The phosphocarrier protein HPr from Kurthia presents a binder with a problem of mixed chemistry. Methionine, isoleucine and leucine side chains lie exposed on its helices, among serines, a threonine, basic residues and the backbone of a loop. A partner has to cover the greasy parts without leaving buried polar groups short of hydrogen bonds.

The target sequence: MVSKAYTITAKEGLHARPCSLIVTEAMKYTADLSLAYNESEKNLKSIMAIMALGVPHNATIEIRANGADEEAALEAINAIIYAEKLAQ

The starting binder, a 120-residue nanobody: QVQLQESGGGSVQAGGSLRLSCVASGSISGIVLMDWYRQAPGKQRELVAGIWIFGITTYGDFVKGRFTISRDNAKNTVYLQMDSLKPEDTAVYYCAANKDSPDDSSYRYWGHGTQVTVSS

Folding the sequences together gives this model.
Amino acid sequence: MVSKAYTITAKEGLHARPCSLIVTEAMKYTADLSLAYNESEKNLKSIMAIMALGVPHNATIEIRANGADEEAALEAINAIIYAEKLAQ
Amino acid sequence: QVQLQESGGGSVQAGGSLRLSCVASGSISGIVLMDWYRQAPGKQRELVAGIWIFGITTYGDFVKGRFTISRDNAKNTVYLQMDSLKPEDTAVYYCAANKDSPDDSSYRYWGHGTQVTVSS
């Protein structure tokens, strides 16, 4: 199991576009992937679950990966988070 | 529970165009994404294009503006317009759909695939 925490600096938080990009990438991996926010942990492969969290600007989240490809999955999600300027 | 039927594949000369269609049927309530993947012999399956229920589209890097995904919600159909085709685009193209459930599960369904062959 691997994980990384982020502070969301995007002004609109995790709105539909960044969520769509993250979930699209997450679906390429077999690892169990989740997003933890405010004591909730949701399936990162479910766009409706992630959107329902309502992650705002300045929130702290944690991405968790557990499985055979966990490191590759976390690296890919990390790259999207920074490429889309969702966190610093 | 969800059936996906691709059509529109075939053979075309380099520089040509094809339009793929995928019709979803069965228990289609809750589909949040329909997309296209492709797999050439000896290669990994790779994302070509996807369209979310929000209207947001995604494309694989190799597409470079040559392909366009669109959706007709009334027909539960997704289309892939493929222009400026290259021999490298030769592959089996698969339609896929994701269906979310209330318990935060997401289920993925695959079509049988349609062959696209691009001759030089």
């Amino acid at each position: 199991m691997v994980s990384k925490a982020y502070t969301i600096t995007a002004k609109e938080g995790l709105h539909a576009r960044p969520c769509s990009l993250i979930v699209t990438e997450a679906m390429k991996y077999t690892a169990d992937l989740s997003l933890a926010y405010n004591e909730s942990e949701k399936n990162l492969k479910s766009i409706m679950a992630i959107m329902a969290l309502g992650v705002p600007h300045n929130a702290t989240i944690e991405i968790r990966a557990n499985g055979a490809d966990e490191e590759a999955a976390l690296e890919a999600i990390n790259a999207i988070i920074y490429a889309e300027k969702l966190a610093q | 529970q969800v059936q996906l039927q691709e059509s529109g594949g075939g053979s075309v000369q380099a520089g040509g165009s094809l339009r793929l269609s995928c019709v979803a049927s069965g228990s289609i309530s809750g589909i949040v994404l329909m997309d296209w993947y492709r797999q050439a012999p000896g290669k990994q399956r790779e994302l070509v294009a996807g369209i979310w229920i929000f209207g947001i589209t995604t494309y694989g890097d190799f597409v470079k503006g040559r392909f366009t995904i669109s959706r007709d919600n009334a027909k539960n159909t997704v289309y892939l317009q493929m222009d400026s085709l290259k021999p490298e685009d030769t592959a089996v193209y698969y339609c896929a759909a994701n269906k979310d459930s209330p318990d935060d599960s997401s289920y993925r369904y695959w079509g049988h695939g349609t062959q696209v062959t691009v001759s030089s």

Residues are numbered sequentially along each chain, without an antibody numbering scheme. All structures and binding effects here were computed, and none has been tested by experiment. A script chose the substitutions, and each design was built on and compared with the incumbent, the best design up to that point.

## Design 1: R108Y

The binder's R108, in CDR3, only grazed target M27. With tyrosine there, the design ranked worse. It had no reliable modelled pose, and so faint an original contact does not explain the loss.

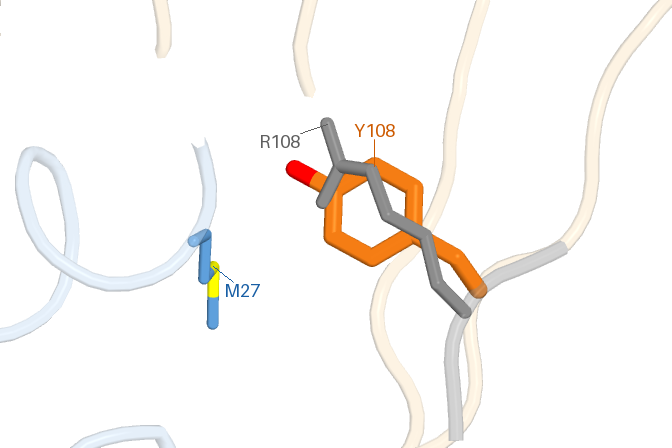
R108Y beside target M27, with the old side chain in gray, the new one in orange and target residues in blue. The close-ups each come from a single predicted structure, whose polar contacts are dashed; only those that persist from model to model count as bonds in the text.

## Design 2: S106L

S106, also in the binder's CDR3, hydrogen-bonded to the backbone of target K45 and rested against target S46. Predicted binding was weaker with leucine, and the binder could not be placed with confidence. Leucine has no hydroxyl to offer that backbone and may be too bulky so close to the loop.

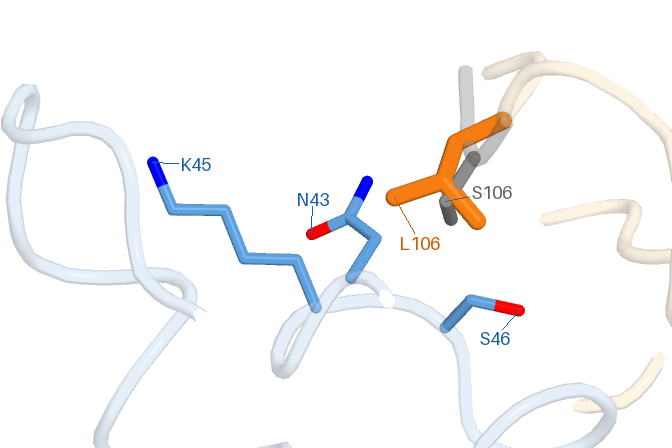
S106L with target N43, K45 and S46.

## Design 3: L33T, I56H, S106Y

These substitutions touched every binder CDR. L33 had lain against target M27, I56 against target A16, R17 and S20, and S106 against the K45–S46 loop. The combination ranked far worse, with an uncertain pose. Making two hydrophobic contacts more polar could have hurt, as could swapping a small serine for a ring.

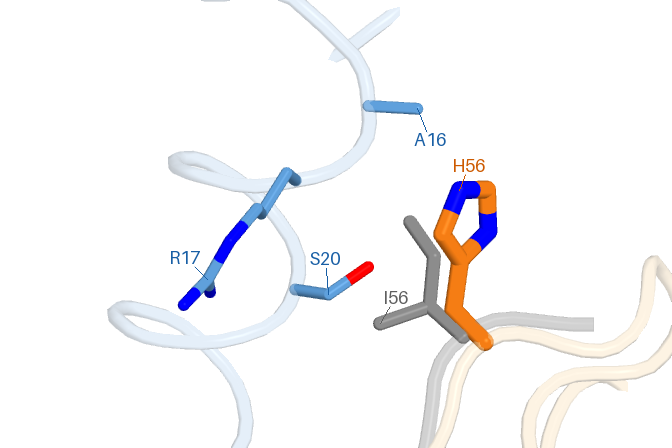
I56H laid onto the incumbent's pose, with target A16, R17 and S20.

## Design 4: I53T, D100I

The binder's I53, in CDR2, barely reached target M48. Its D100, in CDR3, contacted target S46 and M48 and hydrogen-bonded to S46 and to the backbone of I47 and M48. Predicted binding became far weaker, and no dependable pose emerged. Losing the aspartate's hydrogen bonds was the likelier cause, though the pair alone could not establish that.

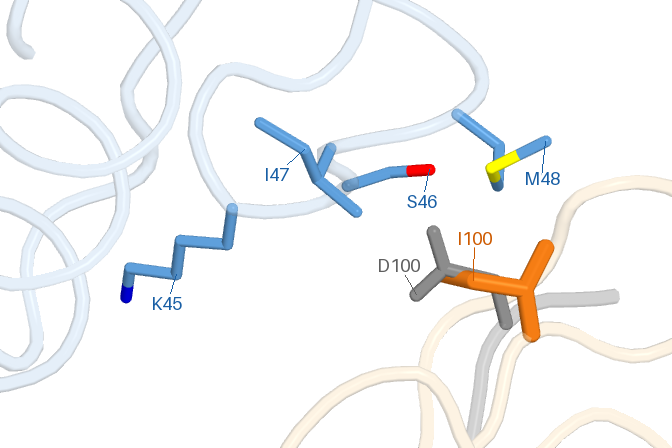
D100I overlaid on the incumbent's pose, near target S46, I47 and M48.

## Design 5: N98D

N98, in the binder's CDR3, brushed target M27. Aspartate kept its shape while adding a negative charge, and the design ranked worse. The pose was unresolved. A carboxylate may be unwelcome beside methionine, and it cannot donate hydrogen bonds as an amide does.

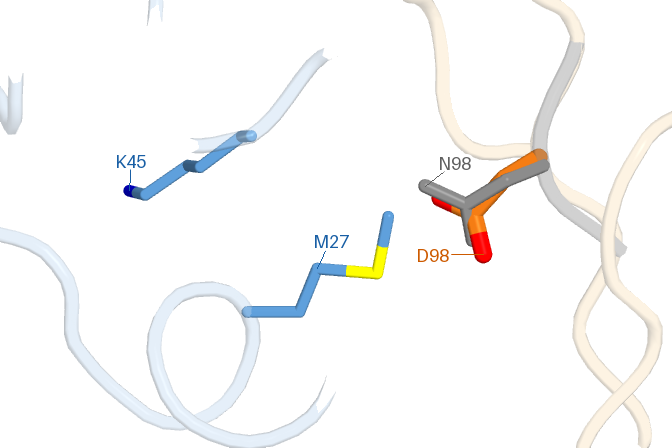
N98D with target M27 and K45.

## Design 6: L33P, N98Y, R108Y

All three binder positions faced target M27, with L33 pressed against it and N98 and R108 at its fringe. This design ranked far worse and lacked a trustworthy pose. R108Y had already been unfavorable alone, while proline may have distorted CDR1 and tyrosine at 98 may have crowded the methionine.

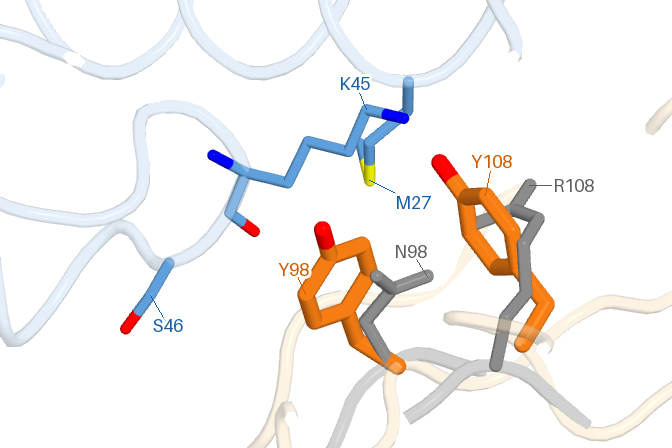
N98Y and R108Y placed on the incumbent's pose, with target M27, K45 and S46.

## Design 7: I56E, D100H, S106L

The binder's I56 had covered target A16, R17 and S20, while D100 and S106 supplied hydrogen bonds along target K45 to M48. Replacing all three made predicted binding far weaker, with no clear placement. Glutamate might in principle pair with target R17, but any such benefit could not offset the rest, including the already unfavorable S106L.

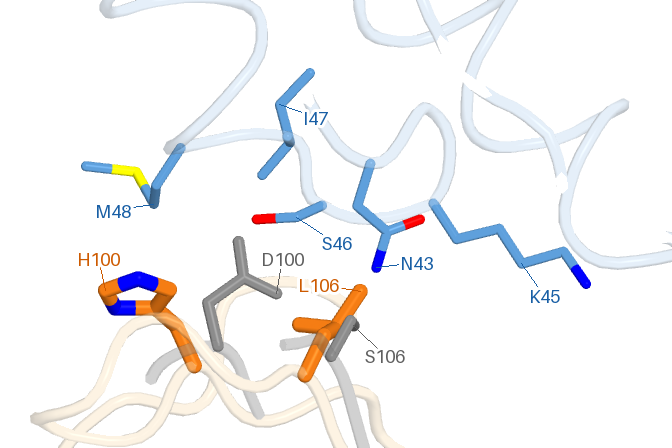
D100H and S106L superimposed on the incumbent's pose, along target K45 to M48.

## Design 8: D100I

This time the only change was to binder D100, the hydrogen-bond partner of target S46 and the I47–M48 backbone. The design ranked far worse, again without a firm pose, so this substitution could have accounted for design 4 by itself. Target I47 and M48 begin a helix, where exposed backbone NH groups favor a negatively charged acceptor. Isoleucine probably left them unsatisfied.

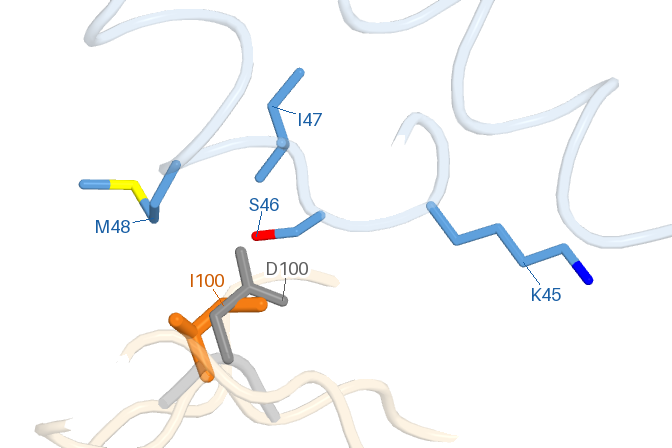
D100I laid onto the incumbent's pose, facing target S46, I47 and M48.

## Design 9: F54N, D104E, R108S

The binder's F54, in CDR2, sat against target A16 and I47. D104, in CDR3, formed a salt bridge with target K42, touched A49 and used its backbone to hydrogen-bond to N43. R108 skimmed target M27. Together the substitutions gave far weaker predicted binding and an ill-defined pose. Removing the phenyl ring from a hydrophobic patch was one plausible cause.

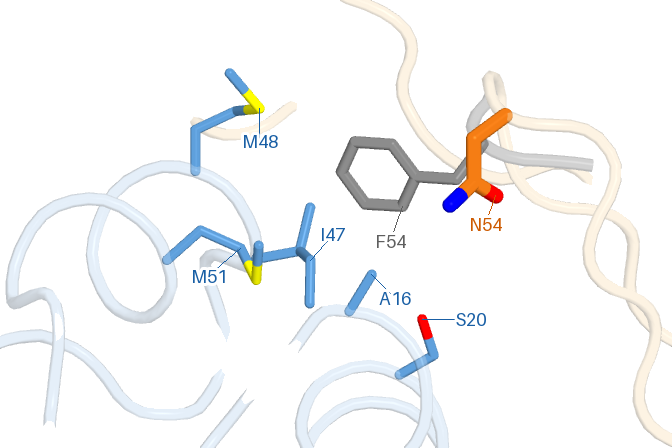
F54N overlaid on the incumbent's pose, with target A16, I47, M48 and M51.

## Design 10: I56L, R108Y

Binder I56, next to target A16, R17 and S20, became its isomer leucine, and R108, at the edge of target M27, became tyrosine. The pair ranked far worse and could not be positioned reliably. Since R108Y alone had cost less, isoleucine's branching may matter to the fit.

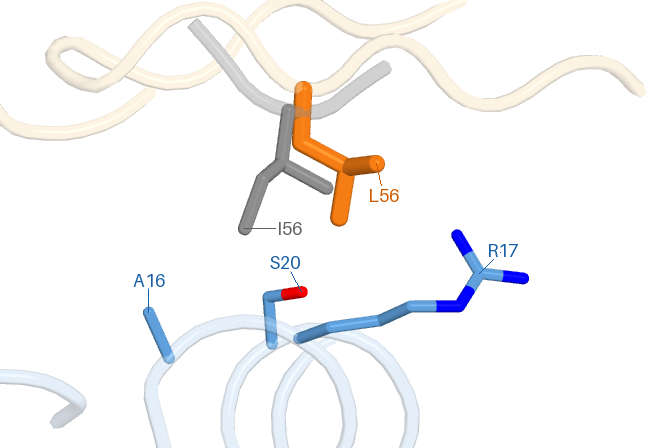
I56L with target A16, R17 and S20.

## Design 11: V32P, L33M

In the binder's CDR1, V32 nestled against target I47 and M48, and L33 against target M27. Predicted binding was far weaker after both were replaced, and the pose was doubtful. The new side chains were still nonpolar, so the trouble may have been shape, perhaps proline's constraint on the backbone.

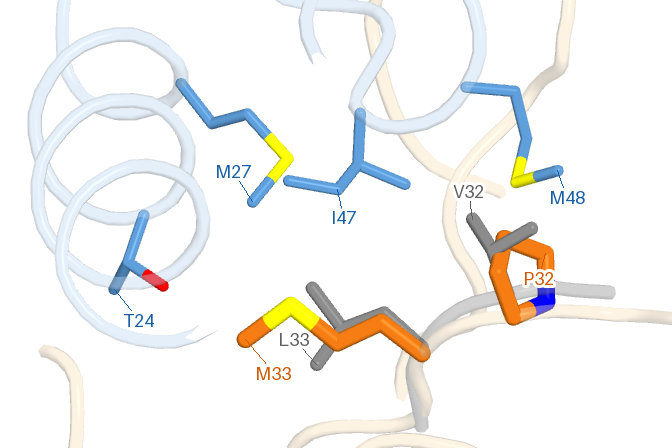
V32P and L33M placed on the incumbent's pose, with target M27, I47 and M48.

## Design 12: D100Y, S105E

Binder D100 had hydrogen-bonded at target S46 to M48, whereas S105 only glanced off target N43 and S46. The design ranked far worse, with no convincing pose. A large neutral ring probably could not do the aspartate's job, although the new glutamate may have contributed.

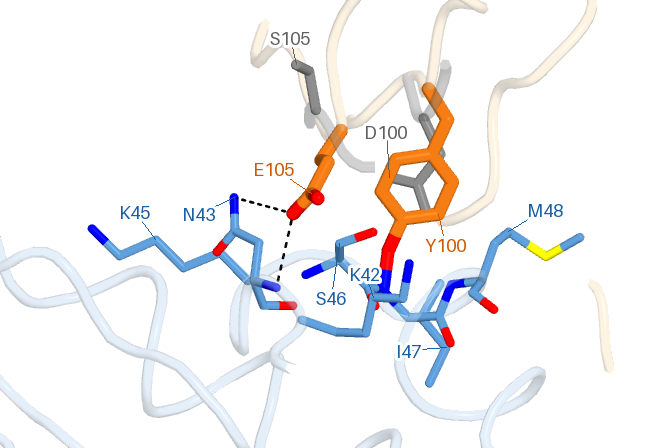
D100Y and S105E near target N43, S46, I47 and M48.

## Design 13: T58Q

T58, in the binder's CDR2, scarcely reached target L21 and T24. With glutamine, the design ranked better and became the incumbent.

Q58 lay against target T24 and hydrogen-bonded to it, suggesting that a longer side chain had closed a gap. There was a trade, however. Binder W52 lost both its hydrogen bond and its packing with T24, and binder I56 lost contact with target S20.

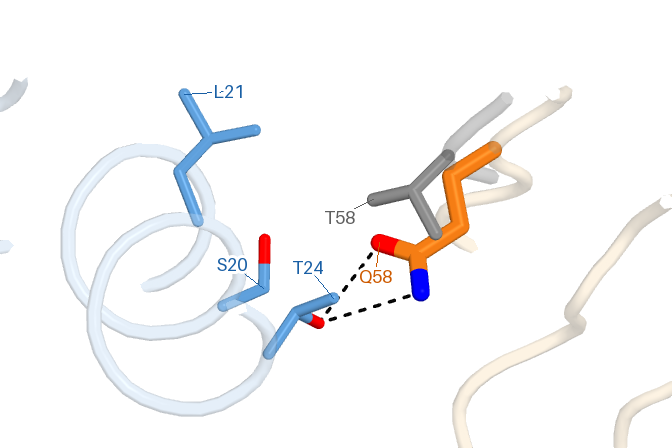
T58Q with target S20, L21 and T24.

## Design 14: F54S, N98S, S105I

In the incumbent carrying Q58, binder F54 leaned on target I47, N98 leaned on target M27, and S105 lightly touched target N43 and S46. The three substitutions left predicted binding far weaker and the pose unsettled. Shrinking positions 54 and 98 to serine may have uncovered hydrophobic target surface, but neither change was isolated.

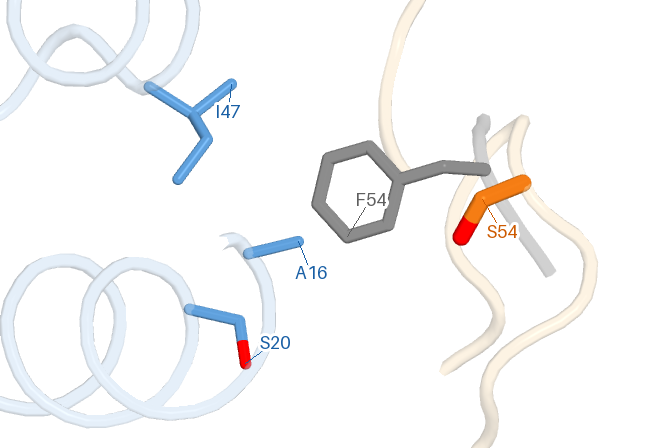
F54S superimposed on the incumbent's pose, with target A16, S20 and I47.

## Design 15: L33F, Q58I

Binder L33 contacted target M27, and Q58 touched and hydrogen-bonded to target T24. Predicted binding was stronger with this pair, which was carried forward in the new incumbent.

F33 stayed against M27, and I58 kept contact with T24 without the hydrogen bond. Binder W52 regained its bond and packing with T24, and binder I56 returned to target S20. Aromatic rings often sit well against methionine, and isoleucine may have filled space without competing for the threonine's hydroxyl. The credit could not be divided between them.

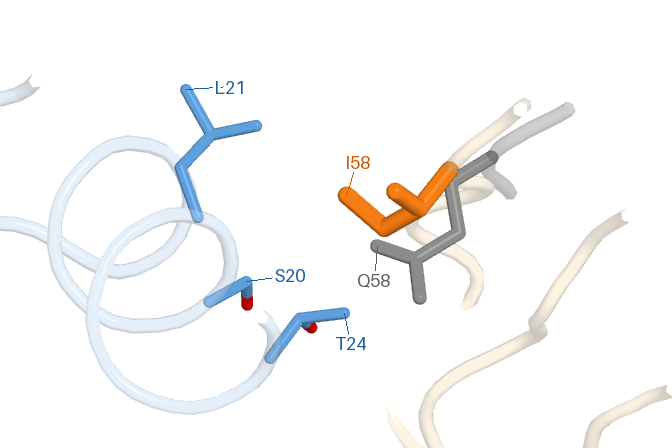
Q58I with target S20, L21 and T24.

## Design 16: F54Y, I56M, D104Q

Binder F54 now rested on target I47 and M51, and I56 on target A16, R17 and S20. D104 touched target K42 and A49 and kept its backbone bond to N43. This design ranked far worse.

Y54 held no consistent target contact, and M56 kept R17 and S20 but lost A16. Q104 touched K42 and N43, retained the backbone bond and added a hydrogen bond to N43's backbone. That gain apparently could not make up for the hydrophobic contact lost in CDR2, where tyrosine's hydroxyl may have suited the patch poorly.

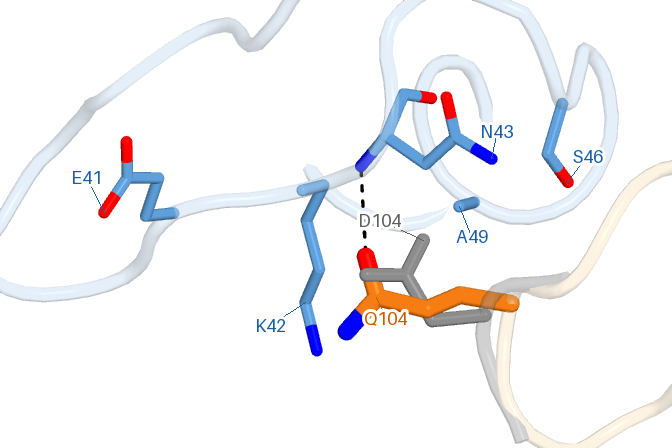
D104Q with target K42, N43, S46 and A49.

## Design 17: S105N

Binder S105 had only marginal contact with target N43 and S46. Asparagine made predicted binding weaker. N105 still just reached S46, but the neighboring binder D104 lost its backbone hydrogen bond to target N43. The larger side chain may have nudged CDR3 out of position.

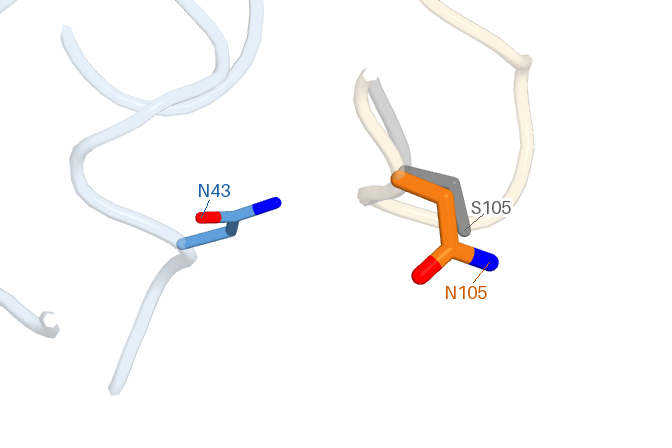
S105N beside target N43.

## Design 18: D100Q, D104P

Both binder aspartates made hydrogen bonds, D100 at target S46 to M48 and D104 through its backbone to target N43. D104 also touched target K42 and A49. The result ranked far worse, and no secure pose was found. Glutamine is longer than aspartate and uncharged, while proline lacks a backbone NH and restricts the loop, so either could have upset these bonds.

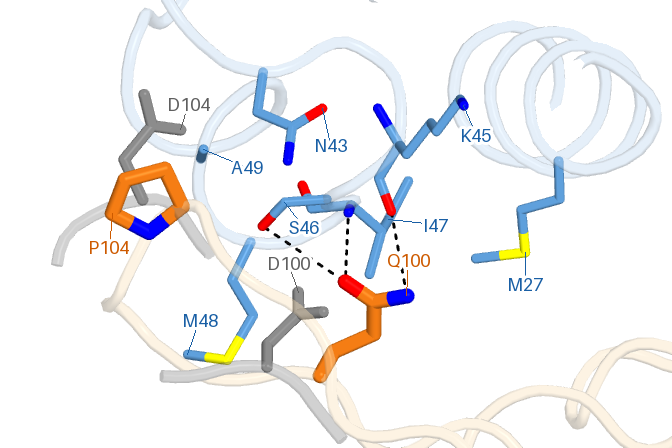
D100Q and D104P laid onto the incumbent's pose, with target N43 and K45 to A49.

## Design 19: W52Y, N98Q, D104G

The binder's W52, in CDR2, spread across target S20, V23, T24, M27 and I47 and hydrogen-bonded to T24. N98 lay against target M27, and D104 touched target K42 and A49 while bonding through its backbone to N43. The design ranked far better and replaced the incumbent.

Y52 covered less surface, touching S20 and I47, but it kept a hydrogen bond to T24 and added one to the backbone of S20. Q98 stayed on M27 and reached the backbone of target K45 with a hydrogen bond. G104 preserved the backbone bond to N43 with no side chain at all. Elsewhere, binder F33 gained contact with target T24, and the backbone of binder T57 bonded to target R17. The smaller ring may have let CDR2 settle closer, but none of the three substitutions was tested alone.

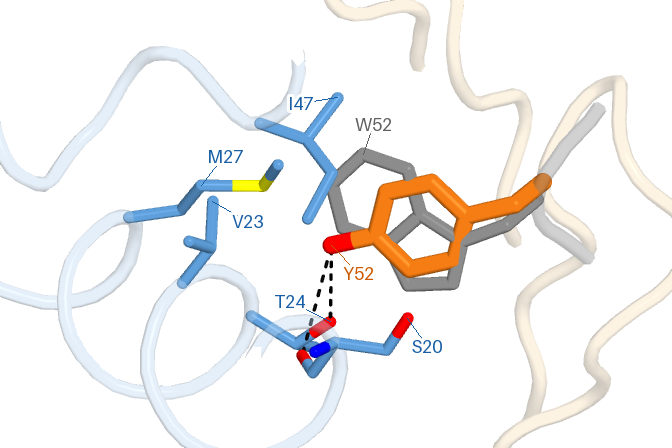
W52Y with target S20, V23, T24, M27 and I47.

## What the target wants

Design 19 was the best overall, ranking far better than the start with a confidently modelled interface. It carried L33F, W52Y, T58I, N98Q and D104G.

Its sequence: QVQLQESGGGSVQAGGSLRLSCVASGSISGIVFMDWYRQAPGKQRELVAGIYIFGITIYGDFVKGRFTISRDNAKNTVYLQMDSLKPEDTAVYYCAAQKDSPDGSSYRYWGHGTQVTVSS

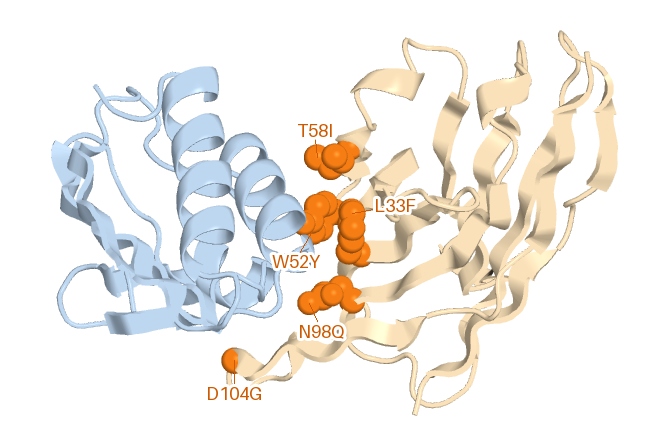
The final complex, with the target in pale blue, the binder in pale orange and side chains that differ from the start as orange spheres.

The predictions favor a binder with hydrophobic side chains from CDR1 and CDR2 over the target's helices. Binder V32 covered target I47 and M48, F33 covered T24 and M27, F54 covered I47 and M51, I56 covered A16, R17 and S20, and I58 ended up against L21. Among them, binder position 52 suited an aromatic residue able to hydrogen-bond, with tyrosine engaging target S20 and T24.

In CDR3, the predictions favor well-placed polar groups that meet the target's backbone. The clearest case was binder D100 at target S46 to M48, since every design that replaced it ranked far worse. Small S106 and the longer amide of Q98 both bonded to the backbone of target K45. At binder position 104, the backbone bond to target N43 persisted with glycine, and the original salt bridge was dispensable.

The predictions argue against leucine at binder position 106, aspartate at 98, asparagine at 105 and tyrosine at 108, each unfavorable alone despite the light contacts at the last three. They also discourage polar replacements at 54 and 56 and prolines in the contacting loops, though that evidence came only from combined substitutions.